Mutating a nanobody against a PemK/MazF family toxin

The target is a PemK/MazF family toxin of a type II toxin-antitoxin system from Hyphomicrobiales.

Target sequence: MTIGFVPRRGLILVCNYDMARVPPEMRKTRRAVVMSPRSHNRRHGHGPGRCLVVPFSASAPPSLTPADIPFPAGIYGSLTVPTWAICAAVMSVSHDRLNRVVAGGTGLDESLSVTDMSRLEMGLLHALGMPPTPAR

Starting nanobody, numbered sequentially along the chain: EVQLVESGGGLVQPGGSLRLSCAASGRTSSTDYMGWFRQAPGQEREFVALINLRTGTTDYSDSAKGRFTISRDNAKNTVYLQMNSLKPEDTGVYFCAAGEVKGDYLDYWGQGTQVTVSS

Computed backbone of the complex, before any changes:
């Protein structure tokens, strides 16, 4: 069932990439993390809103870049196998592509840590060809 | 379409060992990962160990590393978790999980087997 709430930044959800795609865009149903802040993800009246998401892939990229962020299995309950956040595949998606992660019959409400979000933010800057933000 | 049945749980003293088994049945040819998770009462389910059935590659949580070993018997569609040097904090229900390559996550879960480490 697609989400009916406004997703927050960092939330890990399930995203259906099979609808209205053109190769080589991402395919399959995958884990994805919300990158845009909650204020940008609001619904439009009674209809779904949009948000920016970065997908995860268990397949290692053929040529690694700083936009490819690795995660070991199980560091998050939502990420049960070794996986990569593919920052260059960031996409604006309708809330109607998004579902909660369910593991063993249990719905999860899990977000990336601040540190891991920073890793992805730096990956997005690289994917955009932008210089890294100085560390604070 | 894949059923998982765990066995081998029980009561053991600290420092002891147990071997858990997870037998898979059904459409097992499409399963690429199998692993173990555990849950103590009032706590979230946590990762213990994972094996990639295609490559044999294993992954462990920090708490399991060096003490637990995941292995497989492909002929029996079974994975094992050898747990050595058990501690009271290892107490919980141990769940077997399995997943297909296409999903990038574990879809199938067993009912769990209780492990209790107590003096």
């Amino acid at each position: 069932m697609t989400i009916g709430f406004v997703p927050r930044r960092g939330l890990i959800l399930v995203c259906n990439y099979d609808m209205a795609r053109v190769p080589p865009e991402m395919r399959k149903t995958r884990r994805a993390v919300v990158m845009s802040p909650r204020s940008h993800n609001r619904r439009h009246g009674h209809g779904p809103g949009r948000c920016l998401v970065v997908p995860f892939s268990a397949s290692a990229p053929p040529s690694l870049t700083p936009a490819d962020i690795p995660f070991p299995a199980g560091i998050y309950g939502s990420l049960t196998v070794p996986t990569w956040a593919i920052c260059a595949a960031v996409m604006s998606v309708s809330h109607d592509r998004l579902n909660r992660v369910v593991a063993g019959g249990t719905g999860l409400d899990e977000s990336l840590s601040v540190t891991d979000m920073s890793r992805l933010e730096m990956g997005l800057l690289h994917a955009l060809g932008m210089p890294p933000t100085p560390a604070r | 379409e894949v059923q998982l049945v765990e066995s081998g749980g029980g009561l053991v003293q600290p420092g002891g060992s147990l071997r858990l088994s997870c037998a898979a049945s059904g459409r097992t040819s499409s399963t690429d990962y199998m692993g173990w998770f555990r849950q103590a009462p009032g706590q979230e389910r946590e990762f213990v160990a994972l094996i990639n059935l295609r490559t044999g590659t294993t992954d462990y949580s920090d708490s399991a590393k060096g003490r637990f070993t995941i292995s497989r018997d492909n002929a029996k569609n079974t994975v094992y978790l050898q747990m050595n040097s058990l501690k009271p904090e290892d107490t919980g229900v141990y769940f077997c999980a399995a997943g297909e390559v296409k999903g990038d996550y574990l879809d199938y879960w067993g009912q769990g087997t209780q492990v209790t480490v107590s003096s």

Every structure and every change in binding described here is a computational prediction, unconfirmed by measurement.

What happens if the nanobody takes Y33R/G103D, adding charges to CDR1 and CDR3?

Prediction: The variant underperforms badly in silico. In the starting design, which remains the parent, Tyr33 rests against the target's Val81 and Pro82, while Gly103 grazes target Thr29. Arginine probably suits that nonpolar pair poorly, but the variant cannot be placed reliably, and either mutation could be responsible.

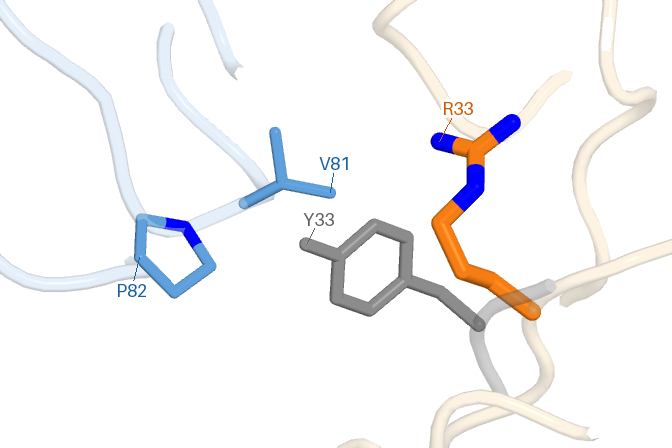
Y33R, with the old side chain in gray, the new one in orange, and target Val81 and Pro82 in blue. The close-ups each come from a single predicted structure, whose polar contacts are dashed; some don't hold up in repeat predictions, and the text doesn't count them.

How does Y33A/Y105R, which replaces two tyrosines, compare?

Prediction: Modelled binding is much weaker, with no dependable pose. Alanine would cover little of the target's Val81 and Pro82. Binder Tyr105 lies against target Arg31, so an arginine there may also meet charge repulsion.

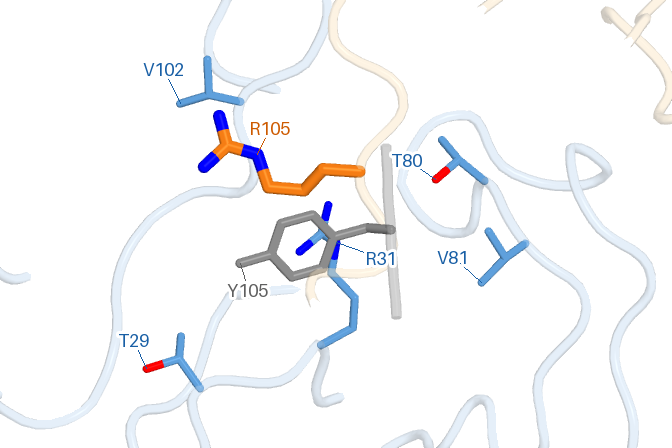
Y105R, shown with target residues including Arg31, Thr80 and Val81.

What about D104E/L106K, both in CDR3?

Prediction: The pair is expected to be very damaging. The parent's Asp104 forms salt bridges with target Lys28 and Arg30 and a hydrogen bond to the backbone of Ala58. Binder Leu106 nestles against target Thr80 and Val81, its backbone hydrogen-bonded to Thr80. Glutamate preserves a charge whereas lysine introduces one, making L106K the likelier culprit, though the new contacts are uncertain.

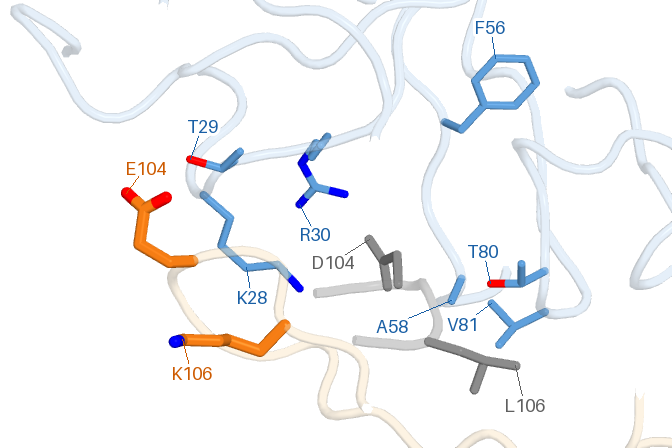
D104E/L106K laid onto the parent's pose, near target Lys28, Arg30, Ala58, Thr80 and Val81.

Does G103N/L106V help or hurt?

Prediction: It falls far below the parent in silico and finds no convincing pose. Valine may be too short to reproduce leucine's fit against target Thr80 and Val81, while asparagine adds bulk near target Thr29.

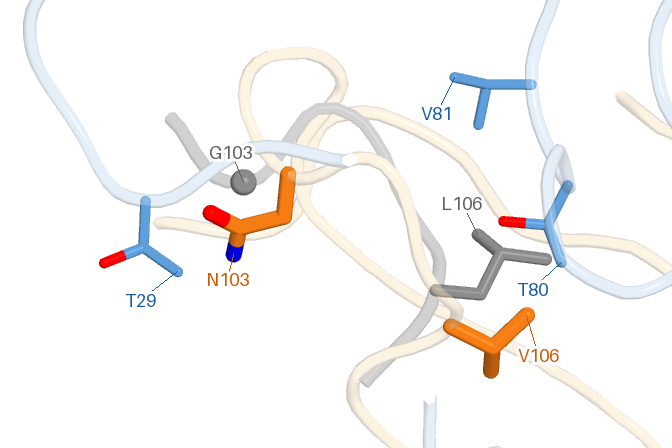
G103N/L106V overlaid on the parent's pose, with target Thr29, Thr80 and Val81.

What does removing a single hydroxyl through Y105F do?

Prediction: Computed binding is stronger, and this variant becomes the parent. Binder Phe105 lies against target Arg31 just as tyrosine did. The hydroxyl appears dispensable, but the unchanged contact does not explain the gain.

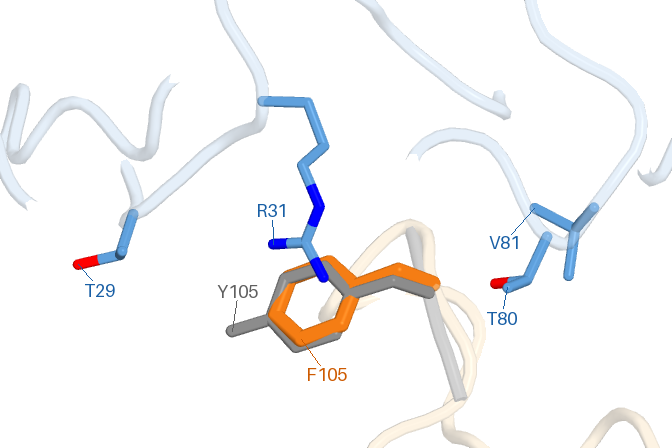
Y105F beside target Thr29, Arg31, Thr80 and Val81.

With Phe105 in the binder, how does Y33V/D104T fare?

Prediction: It underperforms by a wide margin in silico, and its placement is unclear. Threonine lacks the charge to pair with target Lys28 and Arg30, and valine offers target Val81 and Pro82 less surface than a ring. Both losses may contribute.

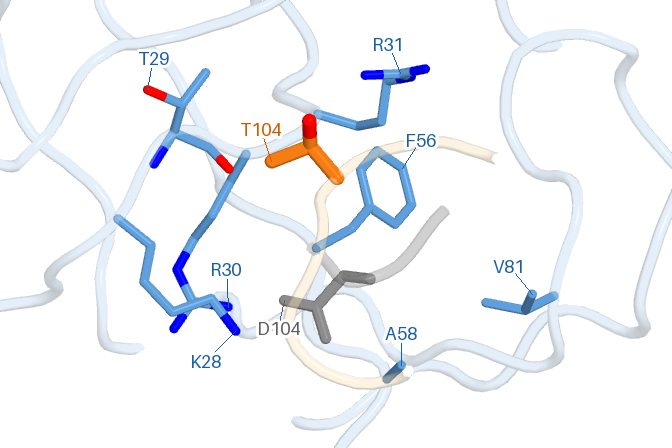
D104T superimposed on the parent's pose, near target Lys28, Arg30 and Ala58.

Can isoleucine stand in for tyrosine, with Y33I alone?

Prediction: The mutation is predicted to be severely damaging, leaving no reliable pose. This trial isolates binder position 33 and suggests that hydrophobicity is not enough. The target's Val81 and Pro82 may prefer a flat aromatic face, a common partner for proline.

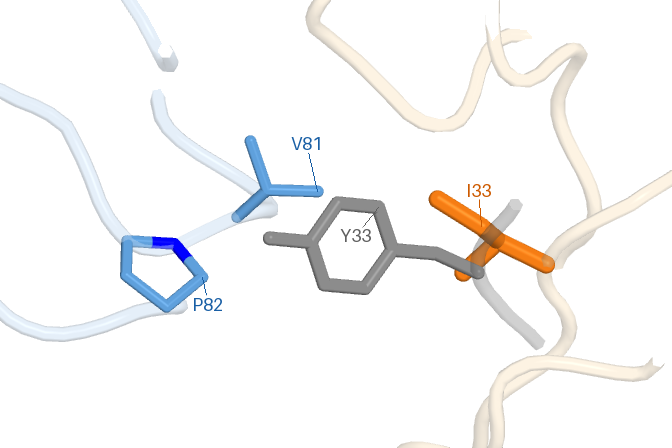
Y33I next to target Val81 and Pro82.

What should we expect from G103E/F105L?

Prediction: Binding is far weaker in the model. Leucine removes the ring that meets target Arg31, and glutamate replaces a glycine that only brushes target Lys28 and Thr29. Without a trustworthy pose, lost packing cannot be told apart from a disturbed loop.

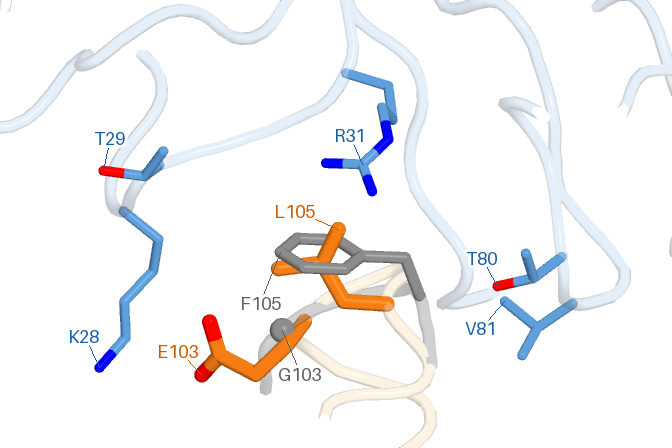
G103E/F105L with nearby target residues, including Lys28, Thr29 and Arg31.

Where does V101T/F105Y leave the design?

Prediction: It lands far behind the parent in silico, with its contacts unresolved. Restoring tyrosine beside target Arg31 undoes the earlier gain. Binder Val101 has only marginal contact with target Lys28, so any further cost of threonine has no clear explanation.

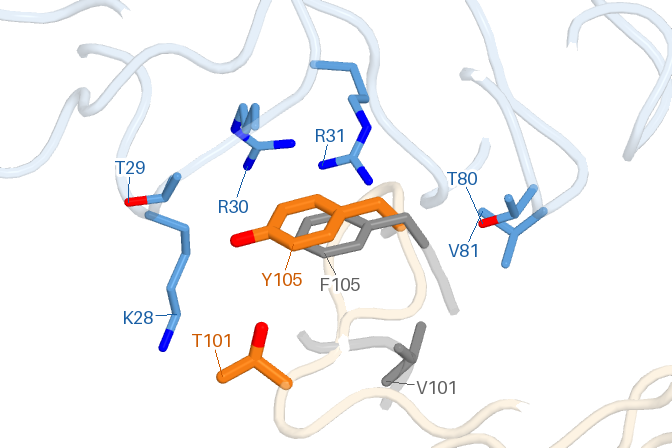
V101T/F105Y, drawn with target residues including Lys28 and Arg31.

How does the interface respond to L50M/D104F?

Prediction: Modelled binding drops steeply, and no clear pose emerges. Phenylalanine cannot form salt bridges with target Lys28 and Arg30. In CDR2, Leu50 joins Tyr33 against the target's Val81 and Pro82, where a more flexible methionine might also fit less well.

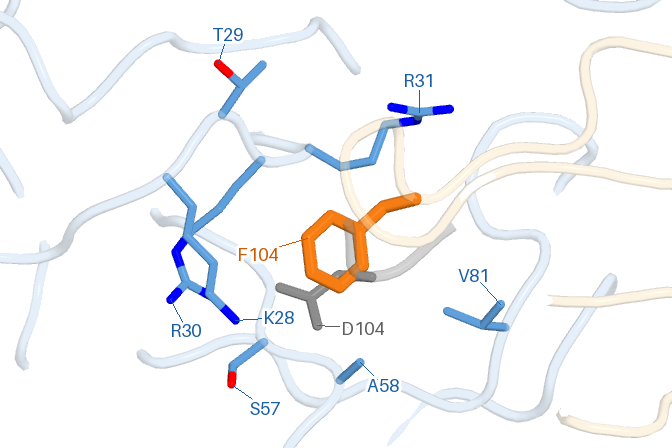
D104F near target Lys28, Arg30, Ser57 and Ala58.

Is D59W/F105I a gain or a loss?

Prediction: It is a large computed loss, with an uncertain binding mode. The binder's Asp59 just reaches target Pro82, and tryptophan may be too bulky there. Isoleucine also changes the surface offered to target Arg31, so the cause stays open.

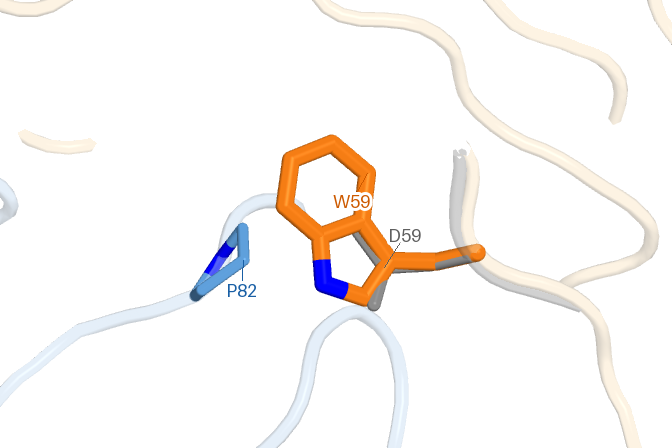
D59W laid onto the parent's pose beside target Pro82.

What does G103Y do by itself?

Prediction: The variant greatly underperforms in silico and cannot be positioned with confidence. The slight contact of binder Gly103 with target Lys28 and Thr29 hardly accounts for this. Glycine may allow a backbone turn or a close approach that a side chain obstructs, consistent with the trials containing aspartate, asparagine and glutamate here.

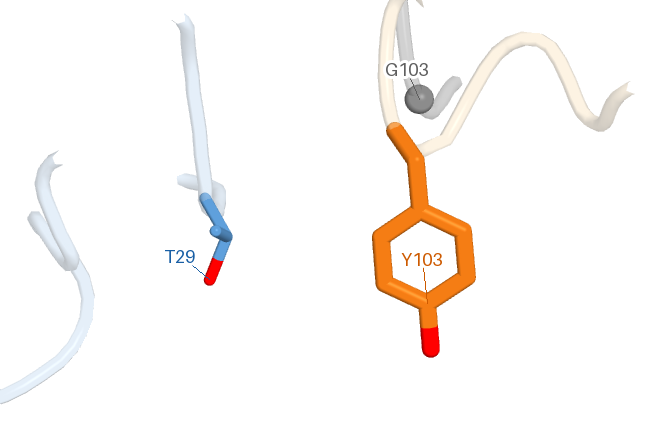
G103Y alongside target Thr29.

What follows from S29F/F105E, which adds a ring to CDR1 and an acid to CDR3?

Prediction: The pair is predicted to be advantageous, and both mutations pass into the parent. Binder Glu105 keeps the contact with target Arg31, reaches Leu79 and hydrogen-bonds with Thr80, including its backbone. Binder Phe29, like the serine before it, has no consistent target contact. The new bonds are a plausible explanation, but the trial isolates neither mutation.

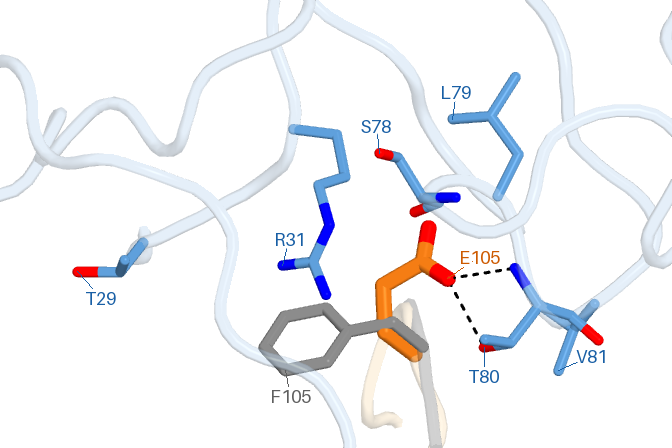
F105E among target residues including Arg31, Leu79 and Thr80.

How does this parent take D104Y/E105W?

Prediction: Predicted binding is much weaker, and the pose is unreliable. Exchanging both acids for large rings removes the charge that pairs with target Lys28 and Arg30, and probably the side-chain hydrogen bonds to target Thr80.

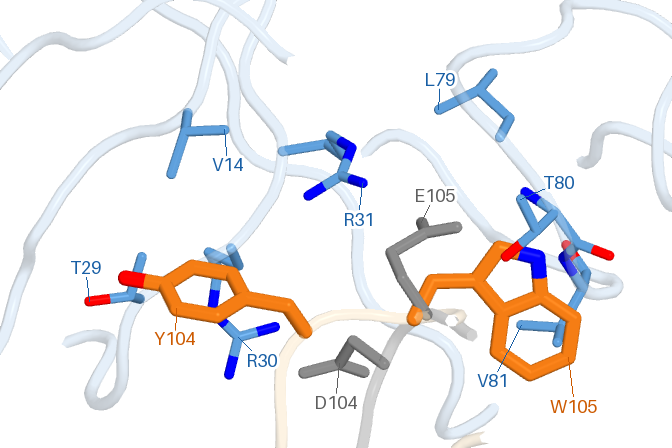
D104Y/E105W overlaid on the parent's pose, near target Arg30, Arg31, Leu79 and Thr80.

And L50M/D104N, which roughly preserves side-chain size?

Prediction: The combination is highly damaging in silico, with no well-defined pose. Asparagine resembles aspartate but is neutral, which suggests that target Lys28 and Arg30 need an opposing charge. Methionine near target Val81 and Pro82 could share the blame.

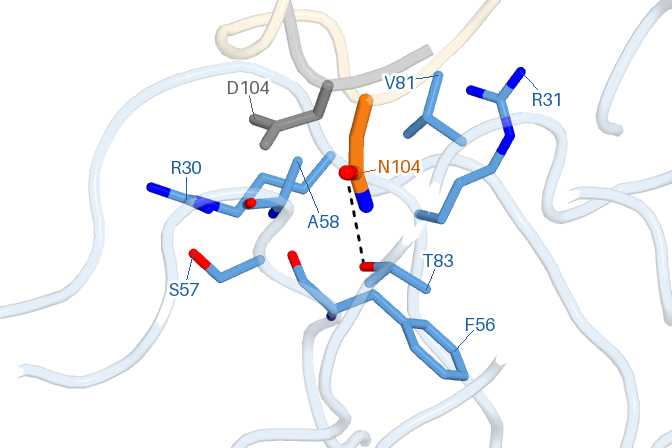
D104N with target residues including Arg30, Ser57 and Ala58.

What is the effect of D104E/E105S?

Prediction: It outperforms the parent in silico and takes its place. Binder Glu104 keeps the salt bridges to target Lys28 and Arg30 and the bond to the Ala58 backbone, and its longer side chain now lies along both basic residues. Binder Ser105 only skims target Arg31, Thr80 and Val81. Closer packing at 104 may outweigh the bonds lost at 105, though the effects are not separated. D104E also appeared in the poorly performing pair with L106K, so its context seems to matter.

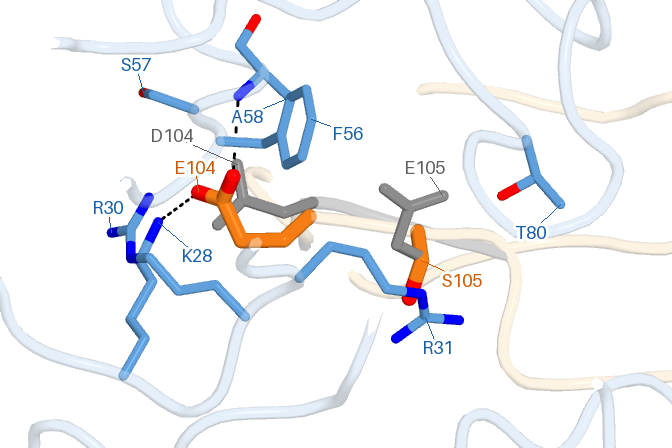
D104E/E105S amid target Lys28, Arg30, Arg31, Ala58 and Thr80.

What if an acid shifts along CDR3, through S105D/D107A?

Prediction: Computed binding weakens sharply, so the parent stays. Binder Ser105 and Asp107 each touch target Arg31 only lightly, and the variant has no credible pose, so the contacts do not explain the loss.

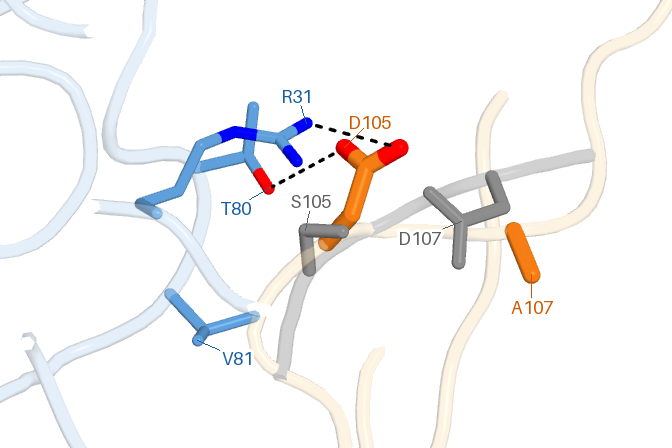
S105D/D107A beside target Arg31, Thr80 and Val81.

The best design overall carries S29F/D104E/Y105S relative to the start. It far outperforms the starting nanobody in silico, and its interface is modelled with confidence.

Final sequence: EVQLVESGGGLVQPGGSLRLSCAASGRTFSTDYMGWFRQAPGQEREFVALINLRTGTTDYSDSAKGRFTISRDNAKNTVYLQMNSLKPEDTGVYFCAAGEVKGESLDYWGQGTQVTVSS

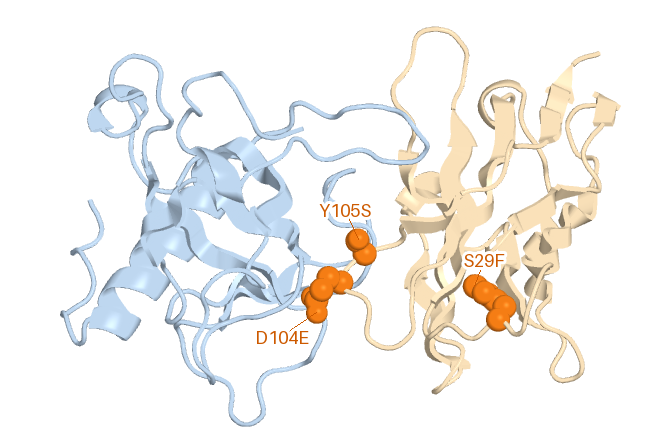
The final complex, with the target in pale blue, the binder in pale orange and the side chains changed by S29F/D104E/Y105S as orange spheres.

What, then, does this target want from a binder? The predictions favor an acid at binder position 104, facing target Lys28 and Arg30 and bonding to the backbone of Ala58. Glutamate does best when paired with Ser105. They also favor Tyr33 and Leu50 over the target's nonpolar Val81 and Pro82, and Leu106 against its Thr80 and Val81. The backbones of binder Lys102 and Leu106 add hydrogen bonds to target Lys28 and Thr80, respectively.

The nanobody framework takes part too, although no trial tests it. Its Phe37 meets target Thr80, Phe47 covers target Ala73 and Gly74, Trp109 sits against target Ala103 and Gly104, and Arg45 hydrogen-bonds to the backbone of target Ala103.

Binder position 105 has no single preferred chemistry, since phenylalanine, glutamate and serine each appear in a predicted improvement. The clearest things to avoid are replacing binder Tyr33 or Gly103, where single mutations cause large computed losses. The predictions also disfavor neutralizing position 104 or replacing Leu50 or Leu106, although that evidence comes only from paired mutations.